Designing a minibinder against arsenate reductase

A tyrosine on a β-strand is the landmark of this site, offering a ring to lie against and backbone groups for hydrogen bonding, with a helix alongside. It belongs to our target, an arsenate reductase from Gammaproteobacteria.

Target sequence: MMSIIKIYGIRNCDTVKKALKYLINKNIPHQYIDLRTDSISENEFKTMLDVIGLEILINKRSTTFRSLTEYEKKNINYELVLKFPTLIKRPVLVQDKRIMVGFNEKEYANFLVN

Starting binder, 76 residues: QSRAELAAAFATNVRNLGPDYGAEIIASLGRDGLPRLFRFYAREFLRDIRALSRRERRRGRRHLRRVIRAFRRRQQ

Co-folded model of the target and the binder:
């Protein structure tokens, strides 16, 4: 039996809403984890980095990222992500060791089959 | 996934996403699965909104009543 799908996001994010609607319409059991109120653990963050890497995980187009110092931009770590959860791309979809970011119907269909 | 694990996930999701999420889940279950799972979800939903503000509880109860009414029409 596979683990429940975890979807990490922030409330009132349009892309997260689209992803949730997809999971609901496909009857995929899931657990929503709020990056602000639930906070990710250091182990979860490290696993995300190990699987998809910092380049894929971090939203460099966000206002939050653009407001960081040059040192902070080059040294994204767990403490910074806890302080500024919007640094993380949304949503992050996780099942066991499989991780993807963002929402695209074709990519979700492929992820949920495999 | 056990029934207990699914119930915990549903309760957490409704707390984080609000009663509209709960209503969409209940609506998506289809006619055949709805009686057993509907009662389960309704009980867990009502339990979980107790921790919310007075305004959010009122909104949650209104949304649940709308879903219950729609469910009963589909049963008939």
């Amino acid at each position: 039996m596979m683990s429940i799908i975890k979807i990490y996001g922030i409330r009132n994010c349009d892309t997260v809403k689209k992803a949730l609607k997809y999971l609901i319409n496909k009857n995929i059991p899931h657990q929503y984890i709020d990056l602000r109120t639930d906070s990710i653990s250091e182990n979860e963050f490290k696993t995300m980095l190990d699987v998809i890497g910092l380049e894929i995980l971090i939203n460099k187009r966000s206002t939050t990222f653009r407001s960081l110092t040059e040192y902070e931009k080059k040294n994204i770590n767990y403490e910074l992500v806890l302080k500024f959860p919007t640094l993380i791309k949304r949503p992050v979809l996780v099942q066991d060791k499989r991780i993807m970011v963002g929402f695209n119907e074709k990519e979700y269909a492929n992820f949920l089959v495999n | 996934q056990s029934r207990a694990e699914l119930a915990a996930a549903f309760a957490t999701n409704v707390r984080n996403l609000g009663p509209d999420y709960g209503a969409e889940i209940i609506a998506s279950l289809g006619r055949d699965g709805l009686p057993r799972l509907f009662r389960f979800y309704a009980r867990e939903f009502l339990r979980d909104i107790r921790a919310l503000s007075r305004r959010e509880r009122r909104r949650g109860r209104r949304h649940l009543r709308r879903v219950i009414r729609a469910f009963r029409r589909r049963q008939q």

All structures and outcomes here, whether gains, losses or ties, are computational predictions rather than measurements.

The binder's first helix runs along the target strand carrying Q31 and Y32, while its second meets the target helix around I24. Each round makes substitutions in the working design, the best binder so far.

1. L to Y at position 17, Y to L at 21 and I to T at 25 together rank worse. In the starting design, binder L17 touches target L20 and Y32, binder Y21 lies against target I24 and hydrogen-bonds to target H30, and binder I25 also meets that isoleucine. The variant cannot be placed reliably, perhaps because this largely nonpolar patch loses its fit.

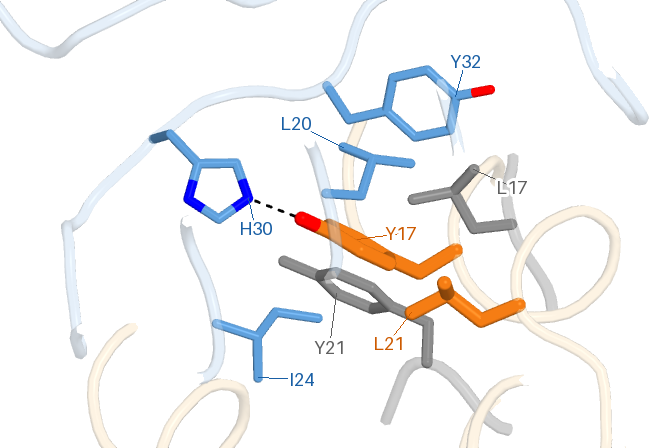
Binder L to Y at 17 and Y to L at 21, with old side chains gray, new ones orange, and target L20, I24, H30 and Y32 blue. Dashes in these pictures mark polar contacts in a single prediction; the discussion ignores those that don't recur across predictions.

2. P to A at position 19, E to Q at 44 and R to L at 61 are predicted to diminish binding. These residues, in helices 2, 3 and 4, have no consistent contact with the target, yet the binding mode becomes uncertain. The contacts do not explain it, and the starting design stays.

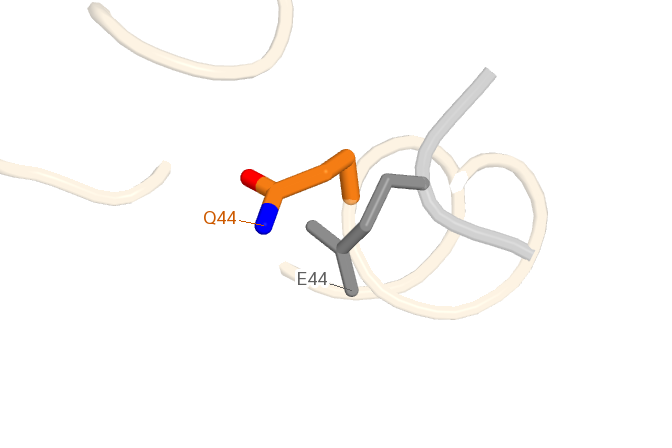
Binder E to Q at 44, overlaid on the earlier pose, with no target residue near enough to draw.

3. With T to Q at position 12 and P to S at 35, the modelled interface improves. Binder T12 only grazes target Y32, whereas the longer glutamine hydrogen-bonds to that residue's backbone and to target Q31, which it also lies against. Position 35, in helix 3, makes no lasting contact either way. The new bonds may help, but neither substitution is tested alone. Both enter the working design.

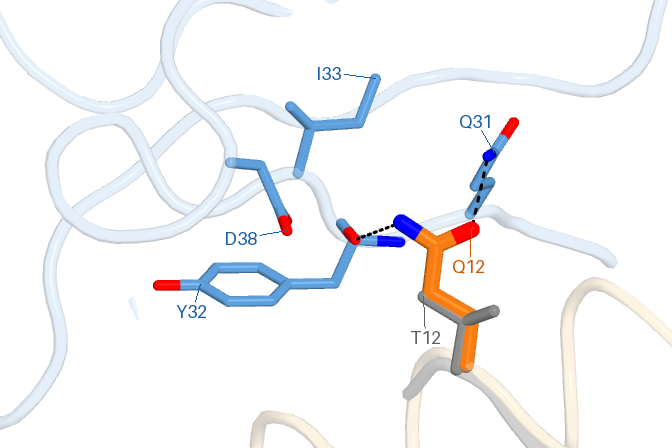
Binder T to Q at 12, beside target Q31, Y32, I33 and D38.

4. L to F at position 17, Y to A at 21 and I to P at 25 are strongly disfavored by the calculation. No dependable pose remains. Plausibly, phenylalanine crowds target L20 and Y32, alanine cannot reach target I24 and H30, and proline distorts binder helix 2, though their shares cannot be separated.

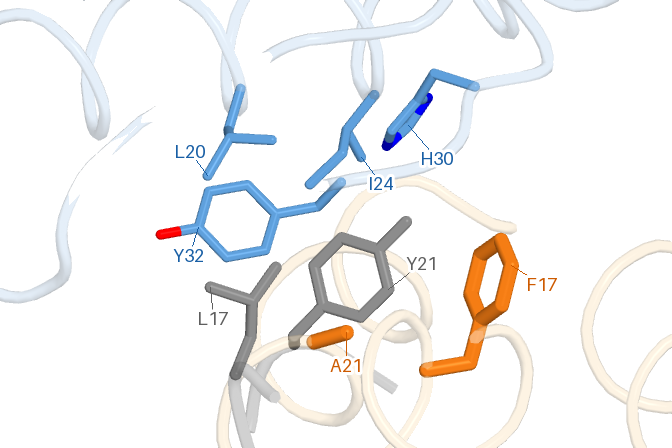
Binder L to F at 17 and Y to A at 21, overlaid on the earlier pose near target L20, I24, H30 and Y32.

5. Pairing L to Y at position 17 with E to V at 24 ranks far worse. Binder L17 normally nestles against target L20 and Y32, and binder E24 against target I24, but the variant has no clear placement. Every design with a ring at 17 has lost ground, hinting at limited room, although other substitutions always accompany it.

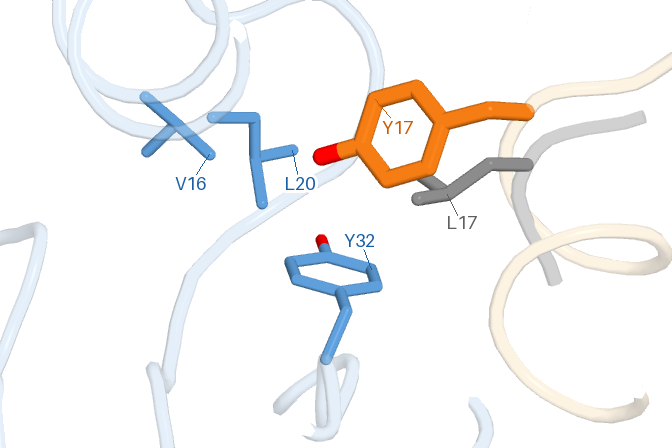
Binder L to Y at 17, among target V16, L20 and Y32.

6. Q to S at position 12, S back to P at 35 and S to P at 53 leave the ranking about level. Serine at 12 still touches target Q31 and bonds to the target's Y32 backbone, but gives up the hydrogen bond to Q31. Positions 35 and 53 stay off the interface. Elsewhere, new contacts with target I4 and T37 may offset lost packing by binder N13 and Y21. The working design is unchanged.

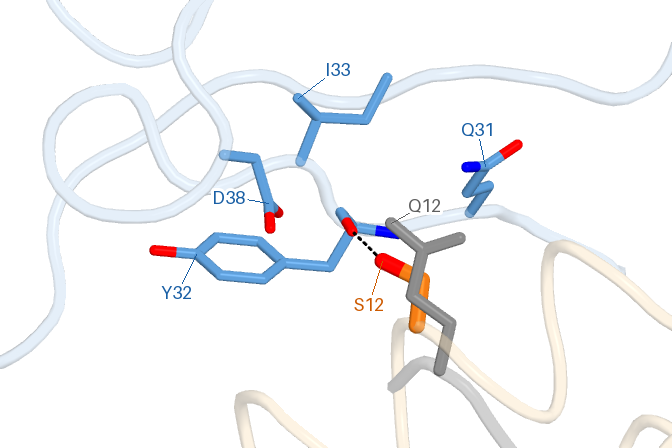
Binder Q to S at 12, facing target Q31, Y32, I33 and D38.

7. After Y to L at position 21 and E to Q at 24, the modelled interface deteriorates sharply. Both original residues lean on target I24, and the tyrosine also contacts and hydrogen-bonds to target H30. The variant's pose is unreliable. Leucine lacks both ring and hydroxyl, making it a likelier cause than the conservative glutamine.

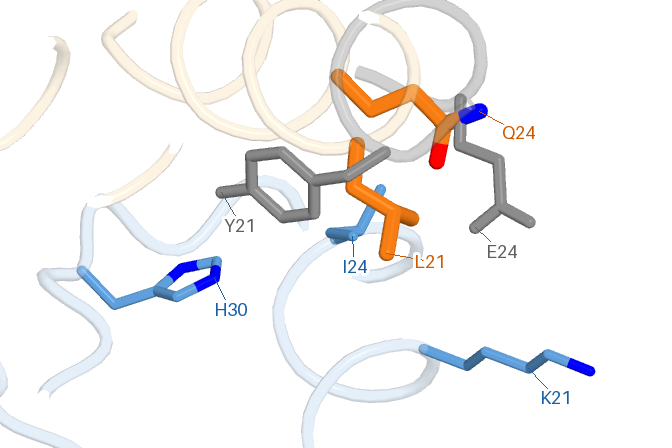
Binder Y to L at 21 and E to Q at 24, with target K21, I24 and H30.

8. Q to F at position 1, N to S at 16 and Y to S at 21 are predicted to diminish binding greatly. In the working design, binder Q1 touches target I4, while binder N16 rests on target Y32 and hydrogen-bonds to target R11 and D38. No convincing complex emerges. Serine at 21 is probably too short to span target I24 and H30, though the other substitutions may contribute.

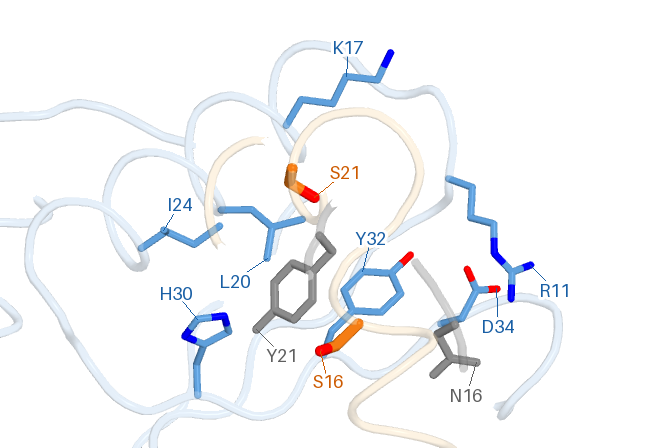
Binder N to S at 16 and Y to S at 21, overlaid on the earlier pose near target R11, I24, H30 and Y32.

9. N to Y at position 13, N to D at 16 and L to Y at 29 rank much worse. Binder N13 hydrogen-bonds to the backbone of target H30 and Y32, a job suited to a small amide, while binder L29 merely brushes target N27. The placement becomes doubtful. Tyrosine may be too bulky at 13, and aspartate at 16 could repel target D38.

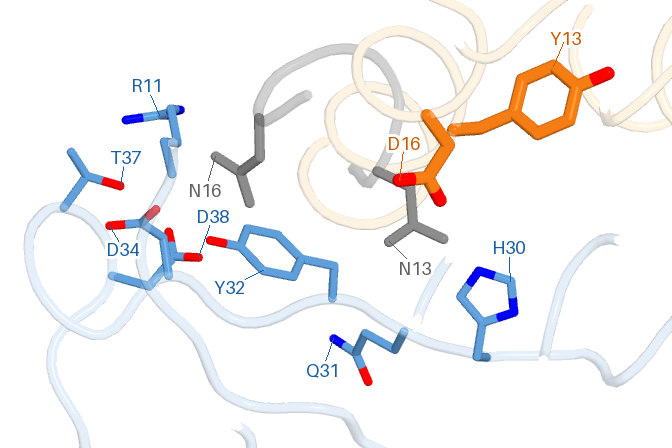
Binder N to Y at 13 and N to D at 16, overlaid on the earlier pose near target R11, H30, Y32 and D38.

10. N to F at position 13, N to L at 16 and L to I at 17 are heavily disfavored. The variant lacks a trustworthy pose. Nonpolar side chains cannot replace the asparagines' hydrogen bonds to the target's backbone and D38, which likely matters. Isoleucine may also fit differently against target L20 and Y32.

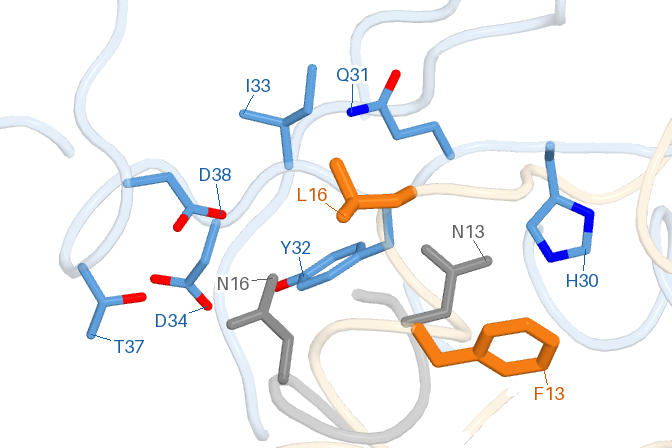
Binder N to F at 13 and N to L at 16, overlaid on the earlier pose along target H30 to D34, T37 and D38.

11. Q to A at position 12 and E to S at 24 make little difference to predicted binding. Alanine surrenders the contacts with target Q31 and Y32, while serine still touches target I24. Glutamine's bonds therefore look dispensable, a reason not to credit them with the gain in round 3. Neither substitution is kept.

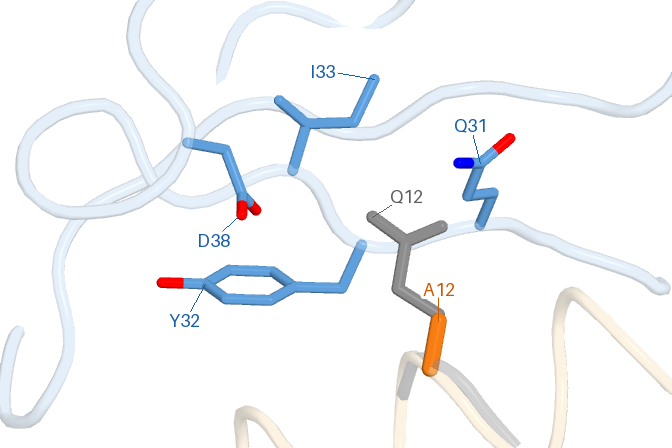
Binder Q to A at 12, opposite target Q31, Y32, I33 and D38.

12. With Q to M at position 12, N to H at 13 and I to T at 25, the design ranks far worse. Its position on the target is unresolved. Since position 12 tolerates other residues, suspicion falls on histidine, which may miss asparagine's bonds to the target backbone, and on threonine, which offers target I24 less nonpolar surface.

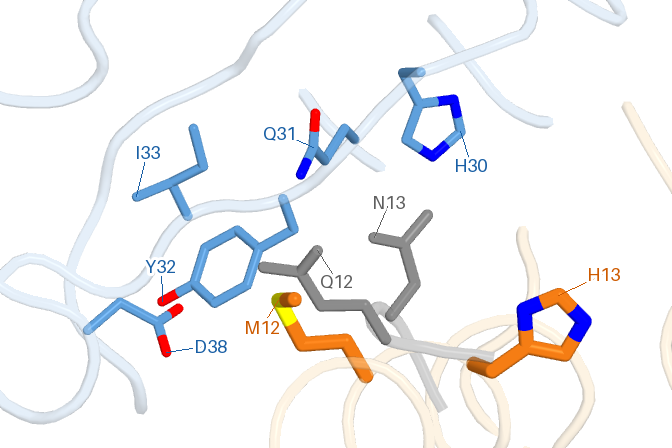
Binder Q to M at 12 and N to H at 13, overlaid on the earlier pose near target H30 to I33 and D38.

13. A to V at position 9 and N to V at 13 make the modelled interface deteriorate severely. Both original residues sit against target Q31, and the variant finds no secure pose. Valine's side chain cannot hydrogen-bond, and its branching suits helices poorly. Every replacement of binder N13 accompanies a large loss, suggesting that its amide matters, though none is isolated.

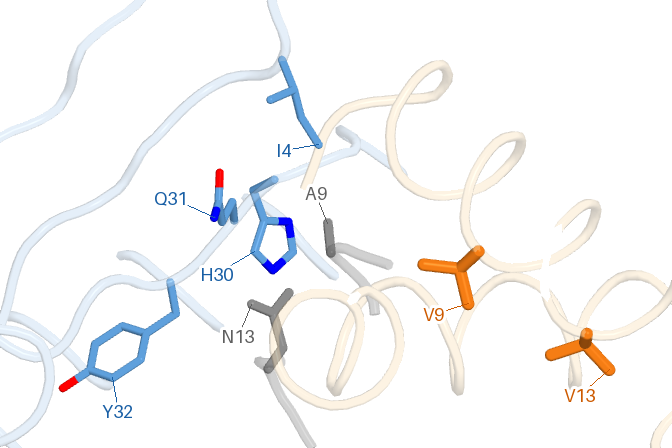
Binder A to V at 9 and N to V at 13, overlaid on the earlier pose near target I4, H30, Q31 and Y32.

14. A to I at position 23, S to N at 28 and H to E at 63 are predicted to boost binding substantially. Binder S28, in helix 2, touches target I24 and hydrogen-bonds to target N27. Asparagine keeps that bond and trades the packing for hydrogen bonds to the backbone of target I24 and N25, at the end of their helix. Binder L29 and D32 now engage target N27 too. Positions 23 and 63 make no persistent contact, so 28 is the likeliest contributor, without being isolated. All three are carried forward.

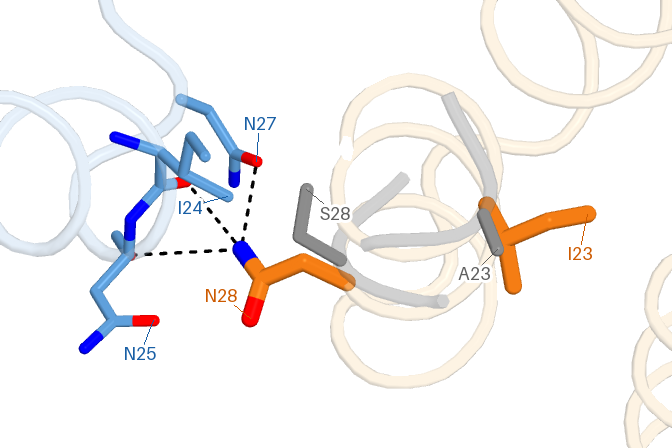
Binder S to N at 28 and A to I at 23, with target I24, N25 and N27.

15. Y to R at position 21 and D to Y at 32 rank far worse than the new working design. The model no longer settles on a binding mode. Flexible, charged arginine may be a poor replacement for the ring against target I24 and H30, and tyrosine may forfeit binder D32's hydrogen bond to target N27.

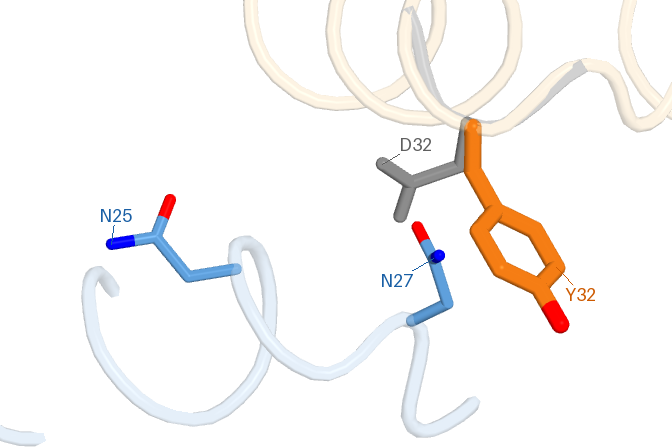
Binder D to Y at 32, overlaid on the earlier pose near target N25 and N27.

16. A to L at position 9, N to R at 16 and I to L at 25 come out roughly neutral. Leucine at 9 reaches target I4 as well as Q31, and leucine at 25 still meets target I24. Arginine stays against target Y32, bonds to its backbone and forms a salt bridge with target D38 in place of asparagine's hydrogen bond. Binder Q12 loses some strand contacts, possibly cancelling these gains. The working design stands.

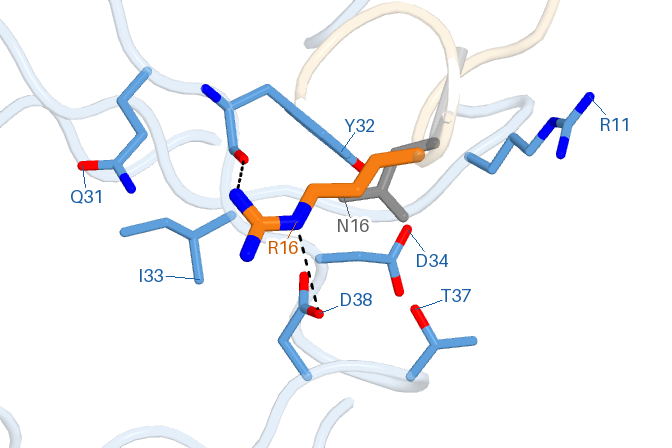
Binder N to R at 16, with target R11, Y32, D34, T37 and D38.

17. Q to M at position 1 and I to R at 25 are neither favored nor disfavored appreciably. Methionine still touches target I4 but loses glutamine's bonds to the backbone of target M2 and S3. Arginine contacts target H30 instead of I24, against which binder N28 now rests. Both positions appear adaptable, and neither substitution is adopted.

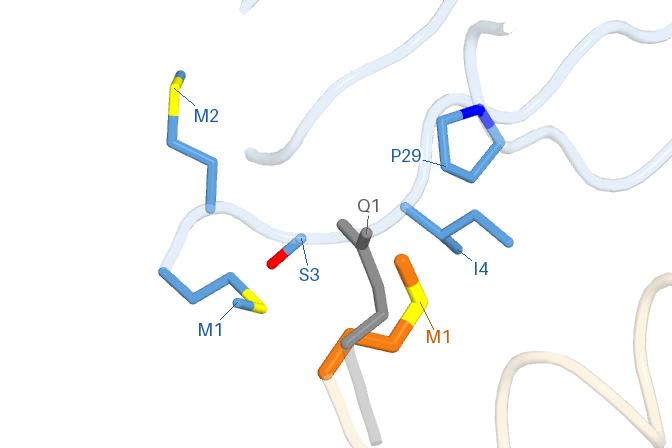
Binder Q to M at 1, near target M1, M2, S3, I4 and P29.

The best design comes from round 14 and ranks far better than the start. It carries T to Q at 12, A to I at 23, S to N at 28, P to S at 35 and H to E at 63, and its interface is predicted with confidence.

Final sequence: QSRAELAAAFAQNVRNLGPDYGIEIIANLGRDGLSRLFRFYAREFLRDIRALSRRERRRGRRELRRVIRAFRRRQQ

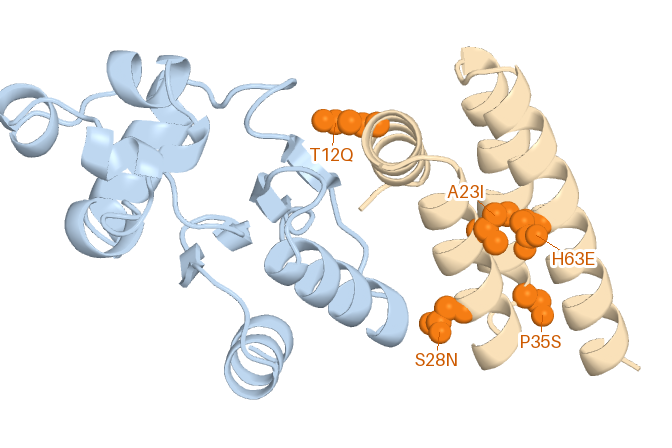
The final complex, with the target pale blue, the binder pale orange and side chains that differ from the start as orange spheres.

The predictions favor a binder that combines hydrogen bonds to the target's backbone with closely fitted nonpolar packing. That means small amides at binder 13, facing the backbone of target H30 and Y32, and at binder 28, facing target I24, N25 and N27, with binder D32 also bonding to N27. Between them, the preferred residues are leucine at 17, against target L20 and Y32, and tyrosine at 21, across target I24 and H30. These preferences are inferred from grouped substitutions. Binder positions 1, 9, 12, 16, 24 and 25 each accept at least one alternative, including arginine at 16 beside target D38. The calculation disfavors designs that replace binder N13 or Y21, put a ring at 17, or bring threonine or proline to 25.